User: A leucine on a helix of the sulfur relay protein TusC/DsrF from Spongiibacter lies where both chains of an antibody Fv meet this target.

The target sequence is: MKFLYIFSQPPYSSPIAKAALDMALASAAFDQDVSLAFVGEGLLQLIQHQQPSGPHKKSQLGAINALPLYDISQVYYLQKDLAQLGLHADTLVKHASGLDQAGLQRLIAQSERVQSF

The starting design is: VH: EVQLQESGPSLVKPSQTLSLTCSVTGDSIASELSSWIRKFPGNKLEYMGYILSYGLIYYHPSLKSRISITRDTSKNQHYLQLSSVTTEDTATYYCANLVDFYWGEGTLVTVSA VL: DIVLTQSPATLSVTPGDSVSLSCRASQSVGSIFHWYQQKSHESPRLLIKYVDELASGIPSRFSGSGSGTDFTLSINSVETEDFGMYFCQQRVGRQITFGGGTKLEIK

Predicted complex (target, then binder):
């Protein structure tokens, strides 16, 4: 089954970002075809040099960097949101790839289950 | 605070199975990476394998025929078994989480007749 | 498999010297690249994570840099507590490998 998880929440501001990622990891562990797309402030989860000093100290970046260990290779971010946040792609983890709006729409259409967080 | 502690025999005879336990406190192993690393005499480190959240397992190809990593989440422990050991398996064995950067204290295992 | 080659194997210095330790990968690696210190009879201690991020509690005299195949750990003004072994570590996909280590010793 093809799953798409869409992430819109920043890391460390609440447990939502981590809980959502844990659901995606569980789906991959049960042999589902998992894709992740990061949009809006969700792109902040992909920044390489995070400093978790808030109430959620556990590194979200550590979990993002564990994605390849779960055989999750389809990791995307929306390119327009990168530009709107004033970020360069070089600041993001290397296993994430950019999509334009059309690419994201195709990914949604190709997925059998789509969950947004 | 997360703490990892290795336990098991310090001496194993050739051809036997080396069995070690990693006991974890301060966090649940169900939600974290658990891995085994060994350091040979001469300070060479070798990554042996891991078990992830939800039971995904990976073994280093050179050990694949001899290694087993398992866990018991109710005891918050994970286990290493290495079969058919030789003197070349003499090393200090560590359990670790290399995603969150926790290491056990290490346990020296000597393989000797 | 990705091989990490550390050089020099042994580096003898006087406290106060500044040093650089090299780690070269047999093929390009990403940002999941870390440096550890290990003193005699201790577990490895994380110094630098993700190429250049100083780990919690590590003095600022340590720094990391590099990309692709070439990575460097720098120690500005070595102190007596810094002597010991240094290891690099990489992770690409599911493959995790360590360098052979550099021994930093007093001259």
């Amino acid at each position: 089954m093809k799953f798409l998880y869409i992430f819109s929440q920043p890391p460390y501001s609440s447990p939502i970002a981590k809980a959502a990622l844990d659901m995606a990891l569980a789906s991959a562990a049960f042999d589902q075809d998992v894709s992740l797309a990061f949009v809006g402030e969700g792109l902040l989860q992909l920044i390489q040099h995070q400093q978790p000093s808030g109430p959620h100290k556990k590194s979200q970046l550590g979990a993002i960097n564990a994605l390849p260990l779960y055989d999750i290779s389809q990791v995307y971010y929306l390119q327009k949101d990168l530009a709107q946040l004033g970020l360069h792609a070089d600041t993001l983890v290397k296993h994430a790839s950019g999509l334009d709006q059309a690419g994201l729409q195709r990914l949604i259409a190709q997925s059998e289950r789509v969950q947004s967080f | 605070e997360v703490q990892l502690q290795e336990s098991g025999p310090s001496l194993v005879k050739p051809s036997q199975t080396l069995s070690l336990t990693c006991s974890v406190t301060g966090d649940s192993i169900a939600s974290e990476l658990s891995s085994w690393i060994r350091k040979f005499p001469g300070n060479k480190l070798e990554y042996m394998g891991y078990i992830l959240s939800y039971g995904l397992i990976y073994y280093h190809p050179s050990l694949k025929s001899r290694i087993s990593i398992t866990r018991d989440t109710s005891k918050n422990q994970h286990y290493l078994q290495l079969s058919s050991v030789t003197t070349e398996d003499t090393a200090t064995y560590y359990c670790a989480n290399l995603v969150d950067f926790y290491w056990g204290e290490g346990t020296l295992v000597t393989v000797s007749a | 498999d990705i091989v990490l080659t550390q050089s020099p194997a042994t580096l003898s210095v006087t406290p106060g010297d500044s040093v650089s330790l090299s780690c070269r990968a047999s093929q390009s690696v990403g940002s999941i690249f870390h440096w550890y210190q290990q003193k005699s009879h201790e577990s490895p201690r994380l110094l630098i994570k993700y190429v250049d991020e100083l780990a919690s509690g590590i003095p600022s005299r340590f720094s990391g840099s590099g990309s692709g195949t070439d990575f460097t750990l720098s120690i500005n003004s070595v102190e007596t507590e810094d002597f010991g072994m240094y290891f690099c570590q990489q992770r690409v996909g599911r493959q995790i490998t360590f360098g052979g280590g550099t021994k930093l010793e007093i001259k």

What surrounds that leucine?

Reply: All structures and outcomes here are computed predictions, untested by experiment. Numbering runs sequentially along each chain; antibody residues carry VH or VL, and all others are the target's. The leucine, Leu69, is surrounded by VH Leu33, VH Tyr50, VH Leu52, VL Arg91 and VL Arg94. Beside it, Tyr70 meets VH Leu52 and VH Leu56, while farther out VH Asp27 forms a salt bridge with Lys58.

User: What does mutating VH leucine 52 to tyrosine do?

Reply: It is predicted to be strongly deleterious. The leucine rests against Leu69 and Tyr70, whereas the mutant cannot be placed reliably on the target. A phenol ring may be too bulky here. The start remains the working design.

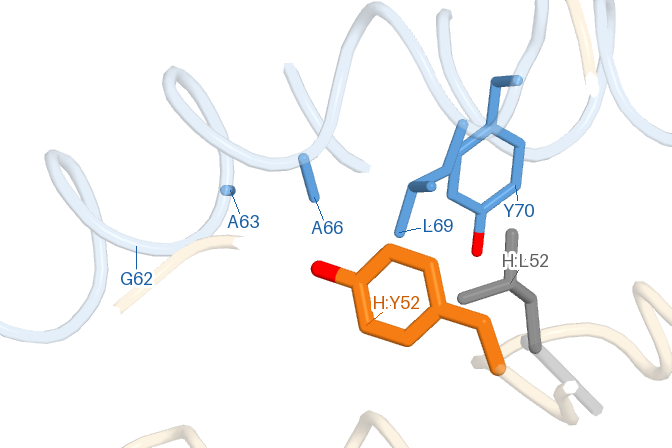
VH leucine 52 to tyrosine is shown near Ala66, Leu69 and Tyr70, with the old side chain gray, the new one orange and target residues blue. Each close-up shows one of several predicted models, with close polar atoms joined by dashes; the text counts only contacts that most of the models share.

User: And VH leucine 33 to tyrosine with VH tyrosine 50 to valine?

Reply: The pair is predicted to be neutral and is not kept. Both positions lose Leu69, including the backbone hydrogen bond from VH Tyr50. However, VH Tyr33 reaches Gly62 and Ala66, and VL Arg94 gains a salt bridge with Asp71, so gains plausibly offset losses.

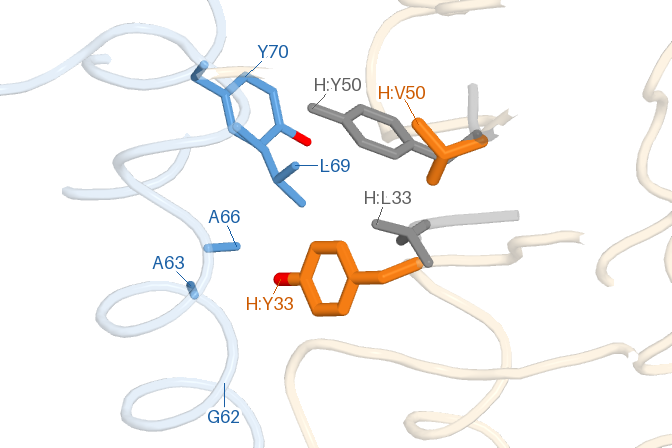
VH leucine 33 to tyrosine and VH tyrosine 50 to valine appear with Gly62, Ala66 and Leu69.

User: What about VH aspartate 100 to asparagine with VL arginine 94 to phenylalanine?

Reply: Predicted affinity is far lower, so both are dropped. VL Arg94 lies against Leu69 and Asp71, VH Asp100 has no lasting target contact, and the mutant has no dependable binding mode. Losing a positive charge beside Asp71 could matter, but either mutation may be responsible.

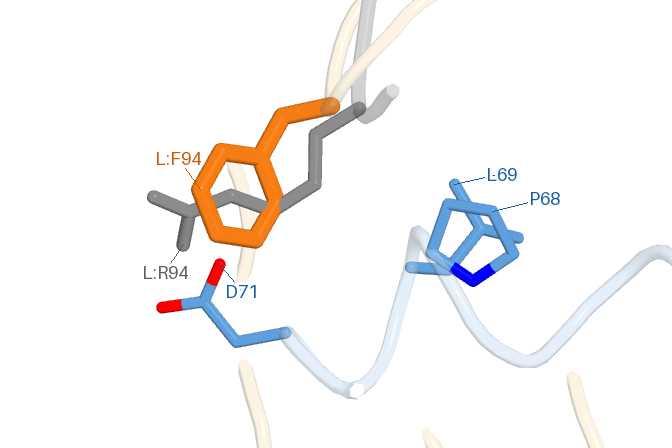
VL arginine 94 to phenylalanine is overlaid on the earlier pose beside Pro68, Leu69 and Asp71.

User: Suppose VH aspartate 100 to asparagine comes with VH leucine 56 to glycine?

Reply: This design underperforms badly in silico and is discarded. No convincing complex emerges. Glycine removes the side chain covering Ala29 and Tyr70 and may loosen the loop, although the asparagine shared with the previous design is also a suspect.

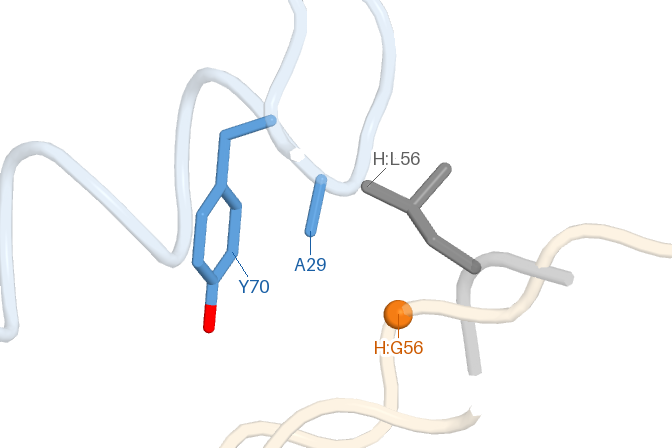
VH leucine 56 to glycine is drawn with Ala29 and Tyr70.

User: How does VL arginine 91 to tyrosine fare?

Reply: It is predicted to be beneficial and enters the working design. Tyrosine preserves the hydrogen bond to the Asn65 backbone and the contact with Leu69, and adds Pro68. VL Ile96 also reaches Leu69, though VH Ser53 loses a hydrogen bond to Tyr70. Aromatic rings sit well against proline, which may explain the gain.

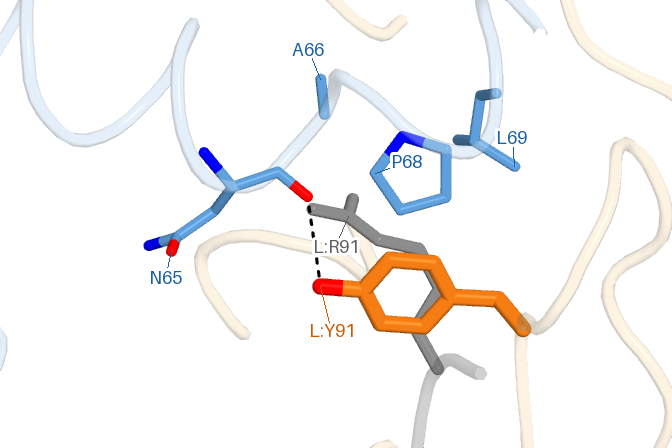
VL arginine 91 to tyrosine is shown with Asn65, Pro68 and Leu69.

User: What follows from VH tyrosine 54 to alanine with VL isoleucine 96 to alanine?

Reply: Predicted affinity is lower, and neither is retained. VH Ala54 contacts Tyr70 in place of the tyrosine's Leu25 and Ala26, and VL Ala96 lets go of Leu69. New contacts elsewhere, including a salt bridge from VL Arg94 to Asp31, apparently cannot repay the lost hydrophobic packing. Each mutation's share is unknown.

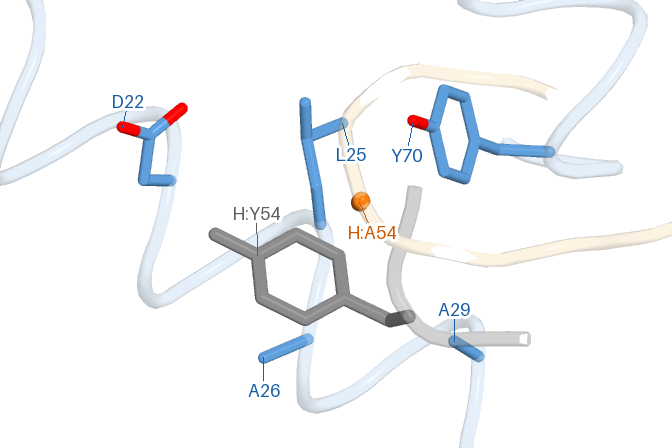
VH tyrosine 54 to alanine appears beside Leu25, Ala26 and Tyr70.

User: And VH tyrosine 54 to isoleucine with VL arginine 94 to tyrosine?

Reply: Together they are predicted to be severely deleterious, so the working design stands. The original tyrosine covers Leu25 and Ala26, and the arginine meets Asp71. With the mutant's placement uncertain, the cause could be the lost ring, the lost charge or both.

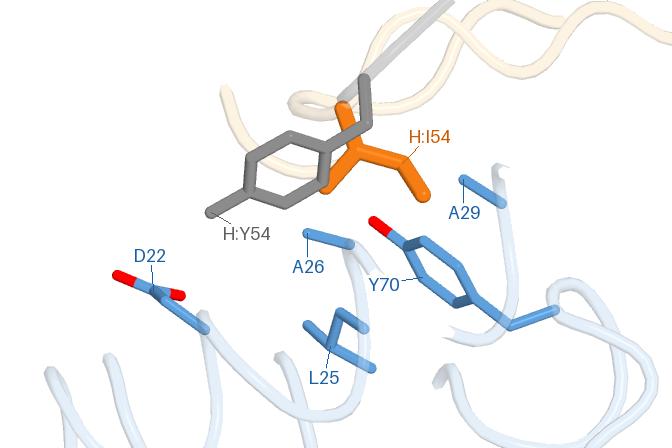
VH tyrosine 54 to isoleucine is overlaid on the earlier pose near Asp22, Leu25 and Ala26.

User: What about VH leucine 52 to tyrosine with VL glutamate 53 to threonine?

Reply: The design underperforms by a wide margin in silico and is set aside. Mutating the residues that meet Leu69 and Tyr70 and hydrogen bond to Gln48 leaves no trustworthy complex. VH Tyr52 does similar damage alone, making it the likelier cause.

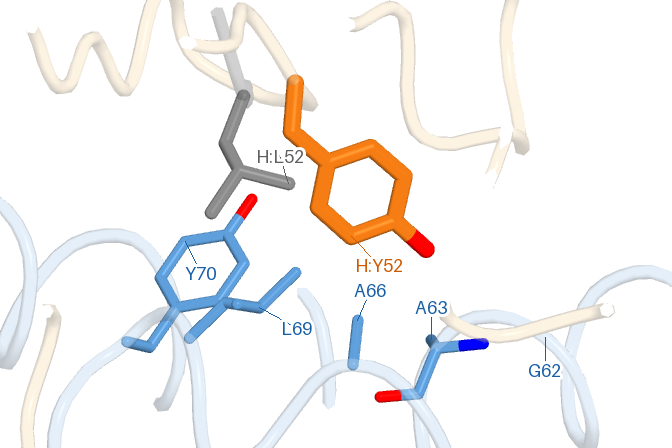
VH leucine 52 to tyrosine is drawn near Ala66, Leu69 and Tyr70.

User: What does VL tyrosine 91 to asparagine do?

Reply: Predicted affinity is about unchanged, and tyrosine stays. Asparagine lacks the Asn65 hydrogen bond and only grazes Pro68 and Leu69, while VL Ser31 loses Lys94. The contacts do not explain why this costs so little.

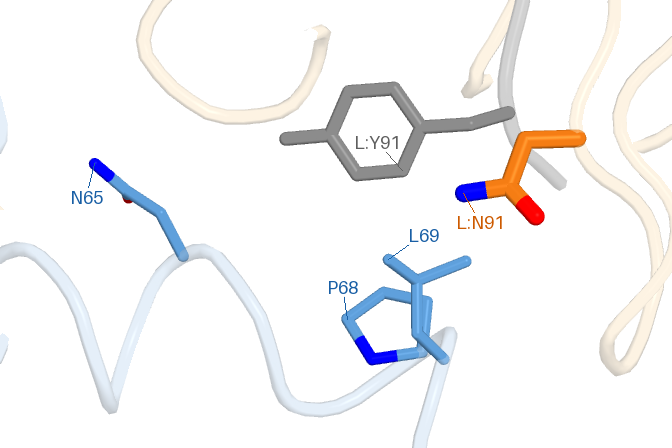
VL tyrosine 91 to asparagine appears with Asn65, Pro68 and Leu69.

User: And VL tyrosine 91 to phenylalanine?

Reply: That is predicted to be strongly deleterious and is rejected. The ring still meets Pro68 and Leu69 but cannot hydrogen bond to Asn65; VL Arg94 also loses Asp71, and VL Ile96 loses Leu69. Since asparagine is tolerated without that bond, the trouble may be a wholly nonpolar group covering polar backbone.

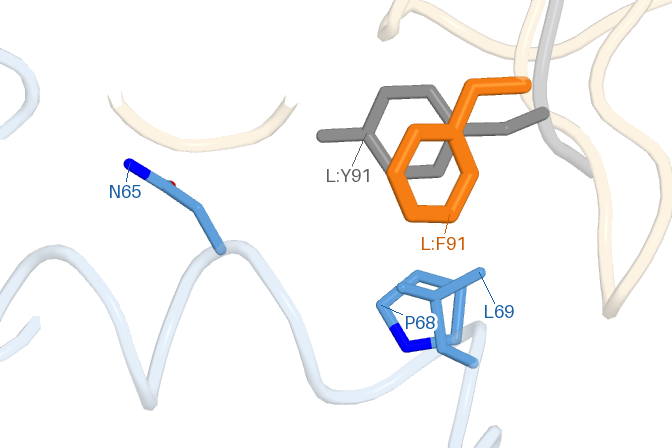
VL tyrosine 91 to phenylalanine is shown beside Asn65, Pro68 and Leu69.

User: How does VL glycine 93 to arginine fare?

Reply: It greatly outperforms the working design in silico and takes its place. Glycine only brushes Pro68 and Leu69, whereas arginine forms a backbone-to-backbone hydrogen bond with Pro68. VL Arg94 gains a hydrogen bond to the Ala28 backbone and a salt bridge with Asp31, and VL Asp52 pairs with Lys94. Replacing a flexible glycine may settle the loop, so the benefit need not come from the new charge.

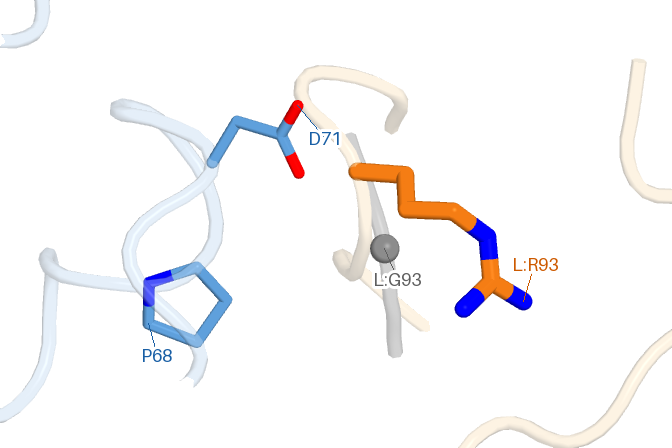
VL glycine 93 to arginine is drawn with Pro68 and Asp71.

User: What about VH leucine 33 to aspartate?

Reply: Predicted affinity is much lower, so leucine remains. Aspartate gives up the contact with Leu69, though VH Val99 now touches that residue. A carboxylate is costly to strip of water and probably suits this hydrophobic spot poorly.

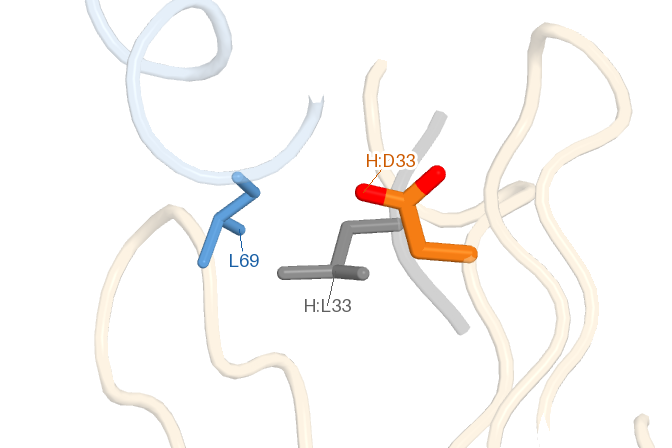
VH leucine 33 to aspartate appears beside Leu69.

User: And VL glutamate 53 to tyrosine?

Reply: The mutation is predicted to be neutral and is not carried forward. Glutamate hydrogen bonds to Gln48 and His49 and forms a salt bridge with Lys94. Tyrosine instead leans on Gln48 and Lys94 and bonds to the Asp90 backbone, while VH Tyr102 gains Lys58. It looks like an even exchange.

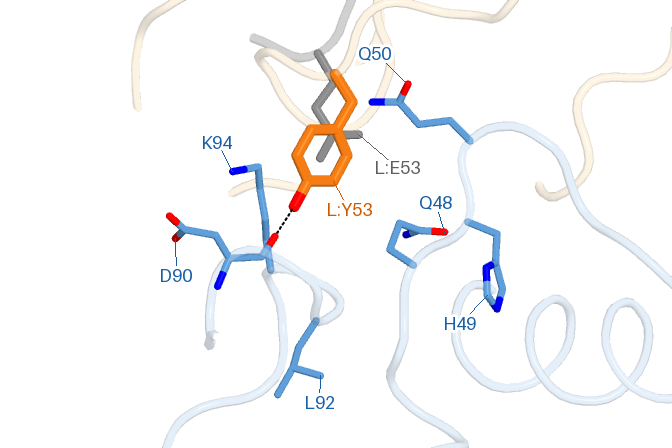
VL glutamate 53 to tyrosine is shown with Gln48, His49, Asp90 and Lys94.

User: What does VL tyrosine 91 to leucine do?

Reply: In silico it underperforms heavily, and tyrosine is kept. Leucine retains Pro68 and Leu69 but not the Asn65 hydrogen bond, and VL Arg94 loses its bonds to Ala28, Asp31 and Pro68. A purely nonpolar side chain again seems to disturb the loop.

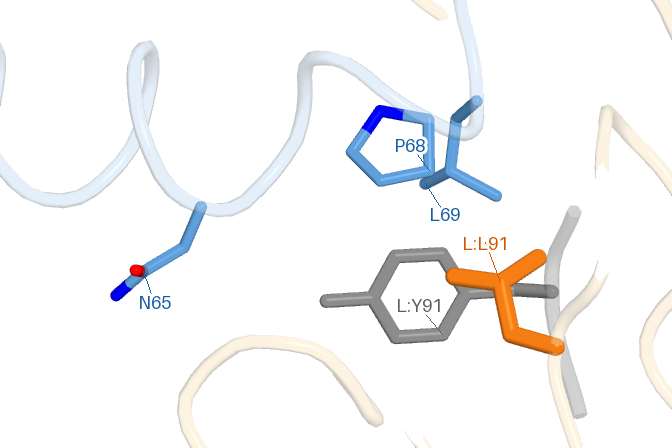
VL tyrosine 91 to leucine is drawn beside Asn65, Pro68 and Leu69.

User: And VL tyrosine 91 to phenylalanine, now with VL Arg93 present?

Reply: Predicted affinity is again far lower, leaving the working design unchanged. Packing against Pro68 and Leu69 survives, but the Asn65 bond disappears, as do the bond from VH Tyr54 to Asp22 and the contacts of VL Ser31 and VL Asp52 with Lys94. The hydroxyl may help position the wider interface.

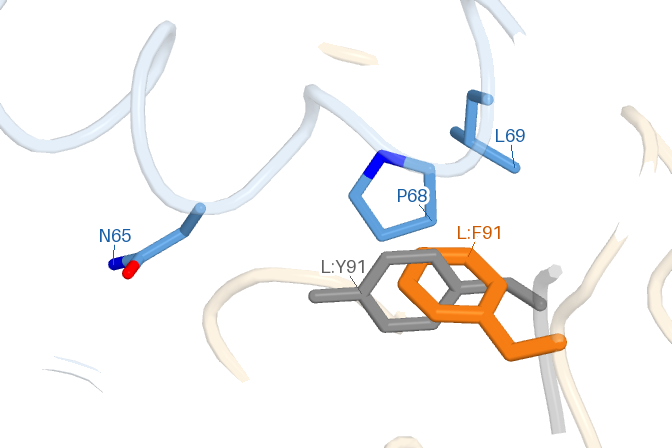
VL tyrosine 91 to phenylalanine appears near Asn65, Pro68 and Leu69.

User: What about VL glutamate 53 to aspartate with VL alanine 55 to aspartate?

Reply: The pair is predicted to be beneficial and joins the working design. The glutamate's contacts with Gln48, His49 and Lys94 vanish, and neither aspartate touches the target consistently, so contacts do not explain the gain. Longer-range attraction to Lys94 is conceivable, but neither mutation can be credited alone.

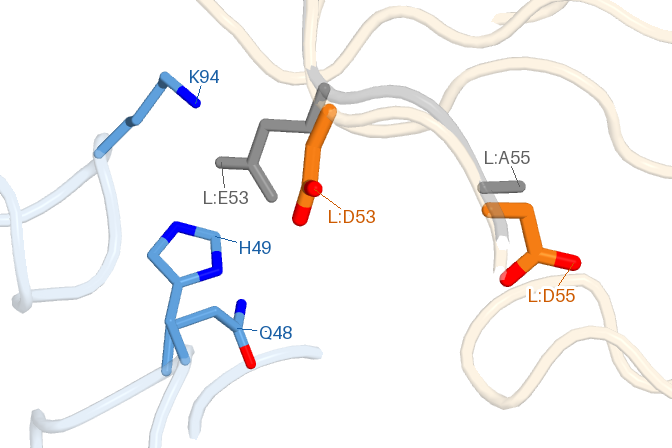
VL glutamate 53 to aspartate and VL alanine 55 to aspartate are shown with Gln48, His49 and Lys94.

User: Where does that leave the working design?

Reply: It is the best overall, with a confidently modelled interface and far higher predicted affinity than the start. It carries VL arginine 91 to tyrosine, VL glycine 93 to arginine, VL glutamate 53 to aspartate and VL alanine 55 to aspartate.

Its sequence is: VH: EVQLQESGPSLVKPSQTLSLTCSVTGDSIASELSSWIRKFPGNKLEYMGYILSYGLIYYHPSLKSRISITRDTSKNQHYLQLSSVTTEDTATYYCANLVDFYWGEGTLVTVSA VL: DIVLTQSPATLSVTPGDSVSLSCRASQSVGSIFHWYQQKSHESPRLLIKYVDDLDSGIPSRFSGSGSGTDFTLSINSVETEDFGMYFCQQYVRRQITFGGGTKLEIK

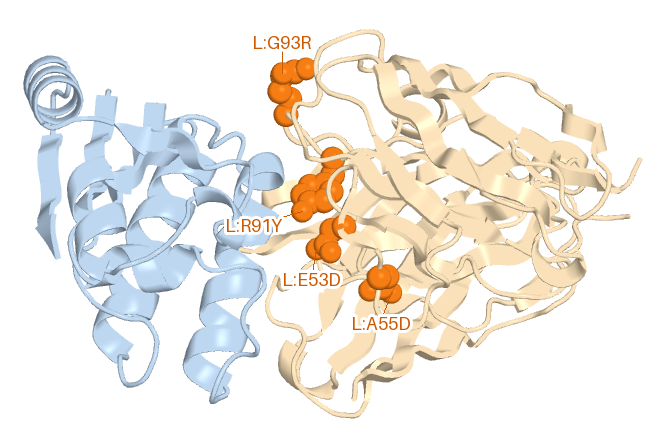
The whole final complex shows the target in pale blue, the antibody in pale orange and side chains that differ from the start as orange spheres.

User: What does this target want from a binder?

Reply: The predictions favor a hydrophobic collar around Leu69 and Tyr70, built from leucines at VH 33, 52 and 56, with VH Tyr50 and VL Ile96, and extended by VH Tyr54 over Leu25 and Ala26. At VL 91 they favor tyrosine, which covers Pro68 while bonding to the Asn65 backbone, though polar asparagine is tolerated. At VL 93 they prefer arginine to glycine, with its backbone bonded to Pro68.

Around this core, the favored design matches charges: VL Arg94 with Asp31, VL Asp52 with Lys94 and VH Asp27 with Lys58. Aspartates at VL 53 and 55 are favored as a pair, for unclear reasons.

The predictions argue against tyrosine at VH 52, aspartate at VH 33, and phenylalanine or leucine at VL 91. Less certainly, because the evidence comes from paired mutations, they also discourage replacing VH Tyr54, VH Leu56, VH Asp100, VL Arg94 or VL Ile96.